# Editing a nanobody against an RbsD/FucU family protein

A glutamine near the end of a helix was the most distinctive residue of this site, with several nanobody side chains gathered around it. The target was an RbsD/FucU family protein from Shinella oryzae, possibly one domain of it.

Target: MLIGIDPILTADLLHALKSMGHNDTIVIADRNFPASSLARRYLPLSGVDAPRVARAILSVMPLDEGPSPASAMTTAAADGRNAVTKELEQVVGQPLSLLTPPDFYAEATKAYMIVQSGEPRFYGNLILRKGVLPPQ

Starting nanobody: EVQLVESGGGLVQAGGSLRLSCAASGSTSDSLSWRWYRQAPGKQRELVASINFIGRTYYVDSVKGRFTISRDNAENTLYLQMNSLKPEDTAVYYCWDIDGENPDIEYWGQGTQVTVSS

A model of the two together, with the target as the first chain:
Amino acid sequence: MLIGIDPILTADLLHALKSMGHNDTIVIADRNFPASSLARRYLPLSGVDAPRVARAILSVMPLDEGPSPASAMTTAAADGRNAVTKELEQVVGQPLSLLTPPDFYAEATKAYMIVQSGEPRFYGNLILRKGVLPPQ
Amino acid sequence: EVQLVESGGGLVQAGGSLRLSCAASGSTSDSLSWRWYRQAPGKQRELVASINFIGRTYYVDSVKGRFTISRDNAENTLYLQMNSLKPEDTAVYYCWDIDGENPDIEYWGQGTQVTVSS
């Protein structure tokens, strides 16, 4: 364990987050997502839900400052959101771009890593784009 | 249960400044994200600004550069510093949070009126 580091951030996850460059993405997927088949790099974290994984990643990874730094999978609800979408928005701290499942899958194949959480709720999927640390 | 109480609204001339406060009380004070919304007459409530658990801020374009959101976790209070106010900023401003254990439960304050005269 490390002082000041969220215990969800395993050695493999920290290595991936450190290795990612500006505009690389990481996907946090629900338990039903085809993560192993789509991922360039696959990491299971089945003991935690998607918002918990997102909180851990965002505690150390800068988020991009551009127009769509975070995307979620749209649902069948009128506004495209459900309970897990709203929790993910809460963690990120801004509105999420909503992608259809096909568009989400397409973006997921480009991600540096897909982390498969134990999230049991449908559509509990998030894409985060790594930003930069400012010069001072 | 969480209660949110806004204060600091009032009448101000265009170009002026106001500072809004939202005092939170109740359980789960470790909010992951706090937000300010506003509602102008005849319009739907719209997001103005948010601040998350690590201090990352977000602003809608119409207020970016003029408004500053901040939080004081020791006092469990959310702030909105509003500078360079315009008549278009006239609205009731609401503090918003969600329950820490059930994200389907939303908490809203009663709102504070901001009126910007030309």
């Amino acid at each position: 364990m490390l002082i000041g580091i969220d215990p969800i951030l395993t050695a493999d996850l920290l290595h991936a987050l450190k290795s990612m460059g500006h505009n690389d993405t990481i996907v946090i997927a629900d338990r039903n997502f085809p993560a192993s088949s789509l991922a360039r790099r696959y990491l299971p974290l089945s003991g935690v839900d998607a918002p918990r994984v997102a909180r851990a990643i965002l505690s150390v990874m800068p988020l991009d400052e551009g127009p769509s730094p975070a995307s979620a999978m749209t649902t069948a609800a009128a506004d495209g959101r459900n309970a897990v979408t709203k929790e993910l928005e809460q963690v990120v701290g801004q509105p999420l771009s909503l992608l259809t499942p096909p568009d989400f899958y397409a973006e997921a194949t480009k991600a540096y890593m897909i982390v498969q959480s134990g999230e049991p709720r449908f559509y509990g999927n998030l894409i985060l784009r790594k930003g930069v640390l400012p010069p001072q | 249960e969480v209660q949110l109480v806004e204060s600091g609204g009032g009448l101000v001339q265009a170009g002026g400044s106001l500072r809004l406060s939202c005092a939170a009380s109740g359980s789960t004070s470790d909010s992951l994200s706090w937000r300010w919304y506003r509602q102008a007459p005849g319009k739907q409530r719209e997001l103005v600004a948010s601040i998350n658990f690590i201090g990352r801020t977000y602003y809608v374009d119409s207020v970016k550069g003029r408004f500053t959101i901040s939080r004081d976790n020791a006092e469990n209070t959310l702030y909105l510093q509003m500078n360079s106010l315009k008549p278009e900023d006239t609205a009731v401003y609401y503090c918003w949070d969600i329950d820490g254990e059930n994200p389907d439960i939303e908490y809203w304050g009663q709102g504070t009126q901001v009126t910007v005269s030309s």

All structures and outcomes here were computed, and none was tested by experiment. Numbering runs sequentially along each chain, not by an antibody scheme.

That glutamine, target Q90, met binder L32 and S33 from CDR1 and W96, D97 and I98 from CDR3. Binder R35 formed a salt bridge with neighboring target E89, while CDR2 lay along target residues 91 to 95 and reached toward L63. Each step edited the reference, meaning the best design so far.

## Step 1: S33T and R56H

S33T with R56H was expected to lower affinity for the target. Binder S33 had hydrogen-bonded to target Q90. Binder R56, in CDR2, had hydrogen-bonded to target Q94 and the backbone of L63 and D64. The variant could not be placed reliably. Histidine may have been too short to replace arginine, though either edit could have been responsible. The starting design remained the reference.

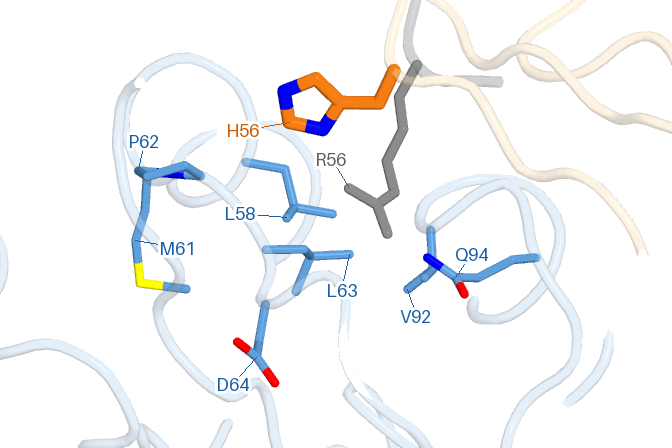
R56H near target L63, D64 and Q94, with the old side chain in gray, the new one in orange and target residues in blue. Throughout, dashed lines are the polar contacts of just the one model drawn; the discussion ignores those that don't recur across predictions.

## Step 2: I54V and P103V

Under I54V and P103V, predicted affinity moved sharply upward. In CDR3, P103 had rested on target E87 alone, whereas valine also reached A83 and K86. Its branched side chain probably suited the helix surface, where even charged residues offer nonpolar stems. In CDR2, V54 only grazed target L58 and S59, as isoleucine had, but adjacent F53 gained packing on target L58. Credit could not be divided, and both edits entered the reference.

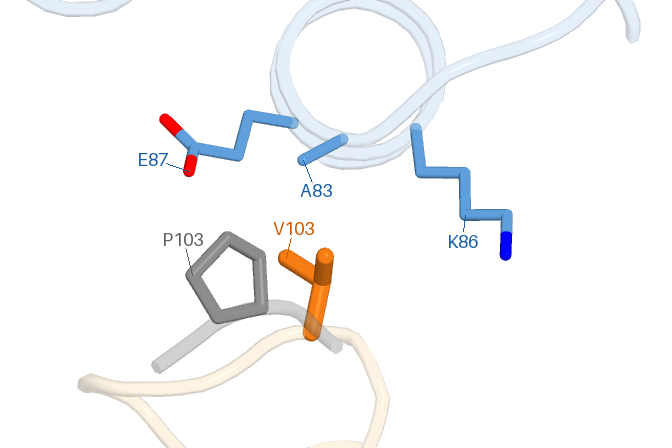
P103V beside target A83, K86 and E87.

## Step 3: W34M and G55D

Per the model, W34M with G55D probably enhanced recognition of the target. Neither binder position, in CDR1 and CDR2 respectively, held a lasting target contact before or after. Binder L32 did gain packing on target V91, so the edits may have acted indirectly through loop shape. Both were carried forward.

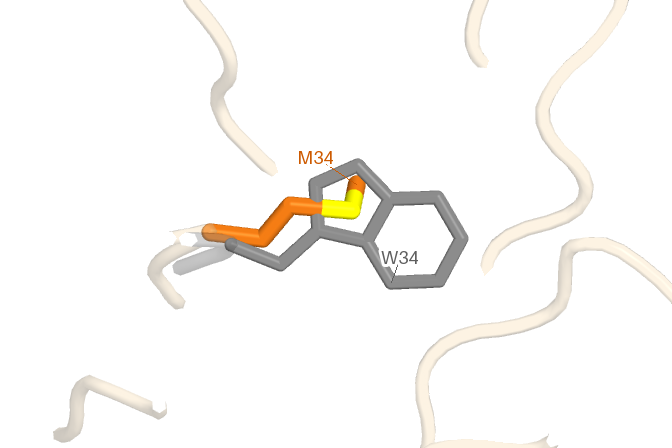
W34M, with no target residue close enough to be drawn.

## Step 4: F53R and R56Y

F53R with R56Y was expected to lower affinity greatly. Binder F53 had covered target R55, L58, S59 and V91, a partly hydrophobic patch where arginine would bring like charges together. Tyrosine at binder position 56 lacked arginine's flexible reach and hydrogen-bond donors. No dependable binding arrangement emerged, so these explanations remained inferences. The reference was unchanged.

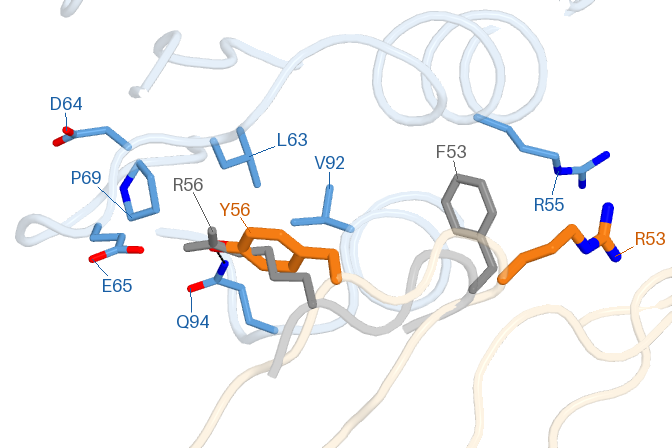
R56Y and F53R near target R55, L63, D64, E65 and Q94.

## Step 5: S33T and V54I

Under S33T and V54I, computed affinity moved downward. Binder T33 kept a hydrogen bond to the backbone of target Q90 and added packing on G93, but lost serine's other bonds to Q90. Its extra methyl group may have disturbed a close fit. Binder I54 brushed only target L58, and F53 lost touch with target S59. Neither edit was kept.

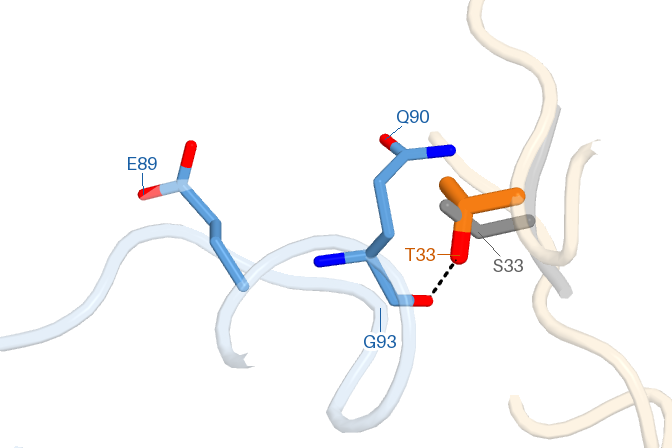
S33T beside target E89, Q90 and G93.

## Step 6: S50K and D97N

Per the model, S50K with D97N probably impaired recognition severely. Binder S50, in CDR2, had hydrogen-bonded to the backbone of target G93, a close approach that may have left no room for lysine. Binder D97 by then only skimmed target Q90, so its contacts said little about removing its charge. The variant had no trustworthy placement and was set aside.

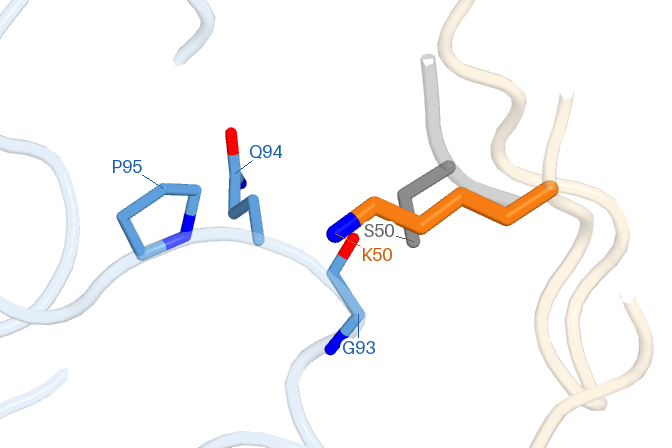
S50K near target G93, Q94 and P95.

## Step 7: V54P and I98Y

V54P with I98Y was expected to lower affinity substantially. Binder V54 had hardly met the target, but proline could have distorted the backbone next to F53. Binder I98 had packed on target Q90, where a tyrosine ring may have been too bulky. With no convincing complex predicted, neither idea could be checked, and the reference stood.

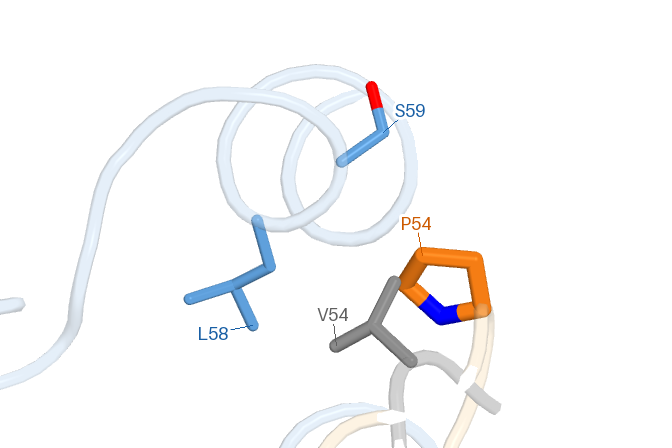
V54P near target L58 and S59.

## Step 8: Y58D and I98L

Under Y58D and I98L, predicted affinity fell steeply. Binder Y58, in CDR2, had lain against target Q94 and P95. Aromatic rings pack well on proline, and a short, charged aspartate offers no comparable surface. I98L altered the side-chain branching beside target Q90. The binder found no reliable position, and both edits were dropped.

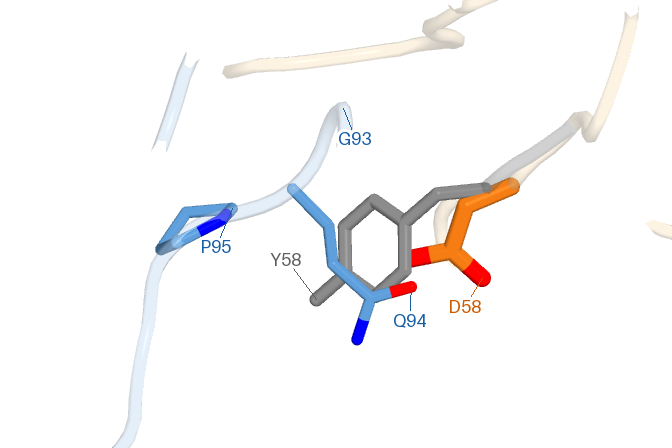
Y58D near target G93, Q94 and P95.

## Step 9: V54L and Y58H

Per the model, V54L with Y58H probably weakened recognition greatly. Binder H58 still packed on target Q94 but no longer on P95, suggesting that the smaller ring covered too little. Binder L54 made only glancing contact with target R55, L58 and S59. Elsewhere, binder S33 lost its bond to the target Q90 backbone, while N52 and F53 lost packing on target V92 and L58, respectively. The reference stayed.

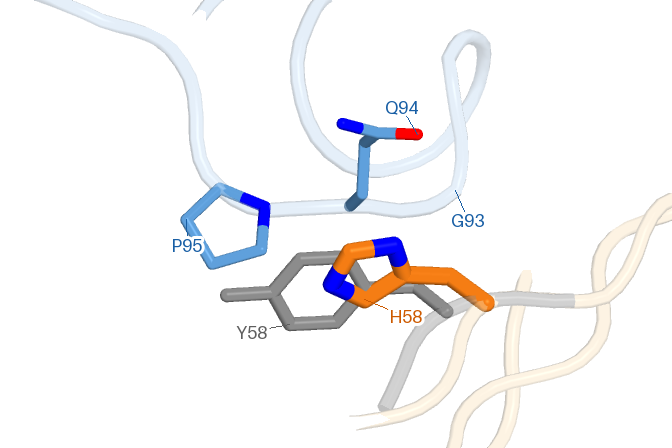
Y58H beside target G93, Q94 and P95.

## Step 10: S50Y and Y58T

S50Y with Y58T was expected to reduce affinity markedly. The pair put a large ring where binder S50 had bonded to target G93, and removed the ring that had covered target Q94 and P95. No credible binding mode resulted. Crowding at one position and lost packing at the other were both plausible, and the variant was discarded.

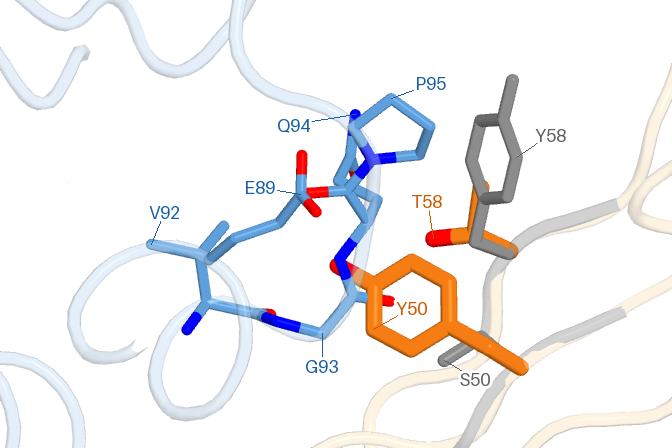
S50Y and Y58T, laid onto the earlier design's pose, near target E89, V92, G93, Q94 and P95.

## Step 11: Y58N and D97H

Under Y58N and D97H, modelled affinity moved far downward. Asparagine removed the binder's aromatic surface over target Q94 and P95, while histidine replaced an aspartate at the fringe of target Q90. The complex could not be modelled with confidence, and neither edit was retained. Every replacement of binder Y58 had accompanied a large predicted loss, although always with a second edit.

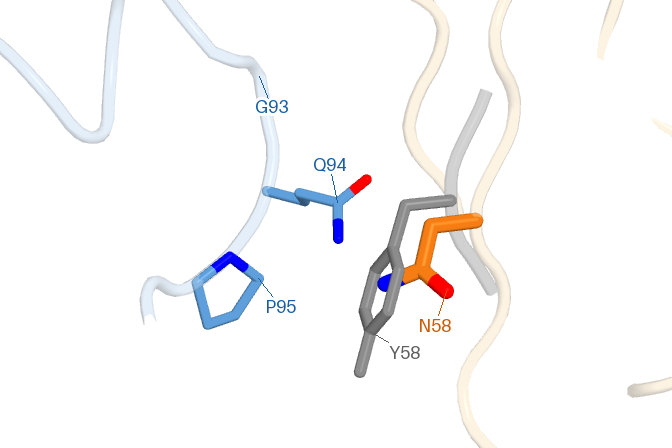
Y58N near target G93, Q94 and P95.

## Step 12: G100P and V103P

Per the model, G100P with V103P probably impaired recognition heavily. Restoring proline at binder position 103 gave up target A83 and K86, leaving only E87. Position 100 stayed clear of the target, though proline may have constrained CDR3. Binder S33 also lost a hydrogen bond to target Q90, and R35 lost its salt bridge with target E89. The reference held.

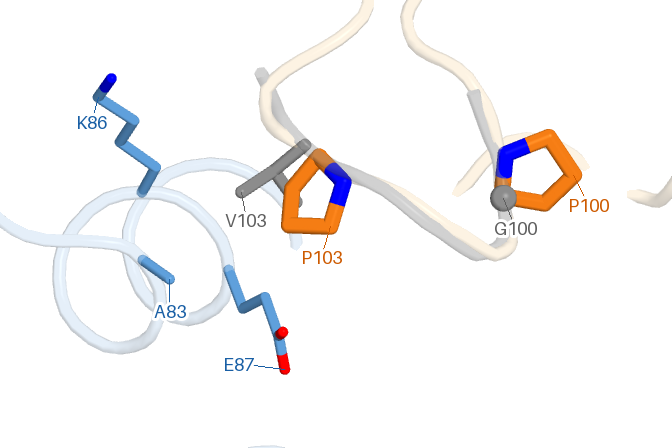
V103P and G100P, with target A83, K86 and E87.

## Step 13: S29A and I98V

S29A with I98V was expected to raise affinity for the target. Binder position 29, in CDR1, had no persistent target contact as either residue, and V98 packed on target Q90 just as isoleucine had. The smaller side chain may have fitted more easily, but the contacts did not explain the gain. This variant became the reference.

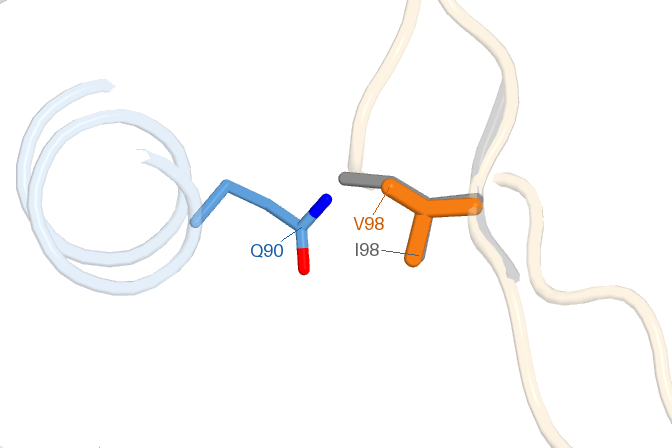
I98V beside target Q90.

## Step 14: S33E and G100P

Under S33E and G100P, predicted affinity dropped sharply. Binder E33 packed on target Q90 and G93 but made none of serine's hydrogen bonds, perhaps because it was too long. P100 again stayed off the target. Binder L32 and N52 lost packing on target V91 and V92, respectively. Neither edit was carried forward.

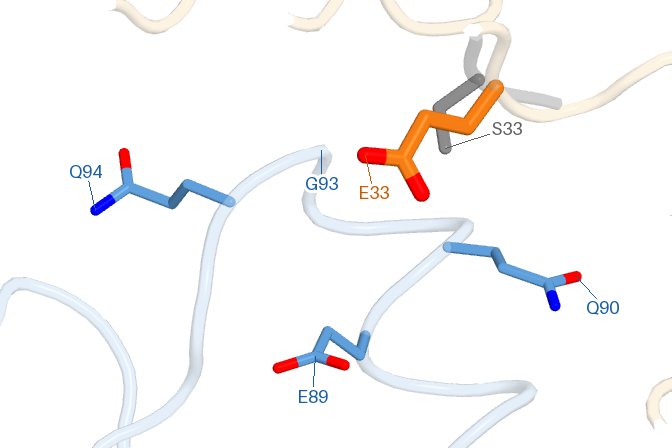
S33E beside target E89, Q90, G93 and Q94.

## Step 15: S33N and V103T

Per the model, S33N with V103T probably harmed recognition greatly. Binder N33 touched target Q90 without hydrogen-bonding to it, and L32 came away from target Q90 and V91. Binder T103 lost valine's packing along the target helix and merely brushed E87 and Q90. Threonine has nearly valine's shape, which suggested that nonpolar character mattered there. The reference was retained.

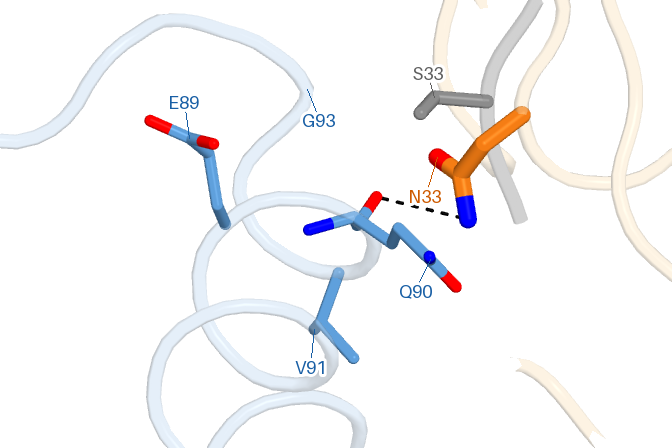
S33N beside target E89, Q90, V91 and G93.

## The resulting design

The best design came from step 13 and carried S29A, W34M, I54V, G55D, I98V and P103V. It was predicted to bind far better than the start, with a confidently modelled interface.

Final nanobody: EVQLVESGGGLVQAGGSLRLSCAASGSTADSLSMRWYRQAPGKQRELVASINFVDRTYYVDSVKGRFTISRDNAENTLYLQMNSLKPEDTAVYYCWDVDGENVDIEYWGQGTQVTVSS

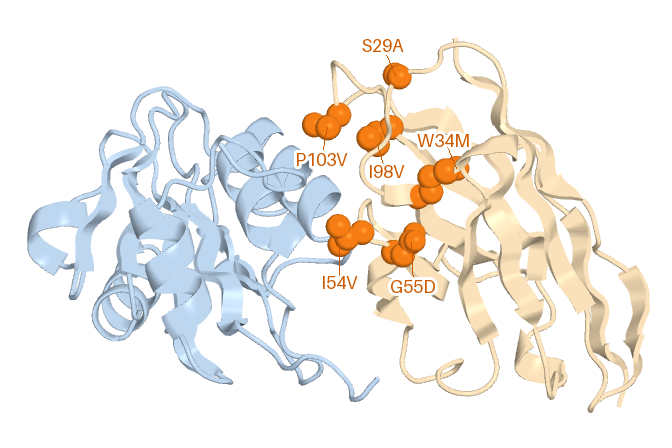
The final complex, with the target in pale blue, the binder in pale orange and side chains that differ from the start as orange spheres.

## What this target wants

The predictions favored a close fit around target Q90: a small hydrogen-bonding serine at binder position 33, surrounded by hydrophobic L32, W96 and V98. Further along that helix, they favored nonpolar valine at binder position 103 against target A83, K86 and E87.

In CDR2, the favored binder kept aromatic F53 on the target patch around L58 and V91, and aromatic Y58 over target Q94 and P95. Small polar S50 and N52 bonded to the target backbone at residues 91 to 93, and long, cationic R56 reached target L63 and D64. Binder R35, R56 and D104 formed salt bridges with target E89, E65 and K86, respectively.

The predictions disfavored larger residues at binder positions 33, 50 and 54, replacement of F53, R56, Y58 or D97, proline at 100, and proline or threonine at 103. Because edits always came in pairs, these preferences remained inferences, best supported where different substitutions agreed, as at binder positions 33 and 58.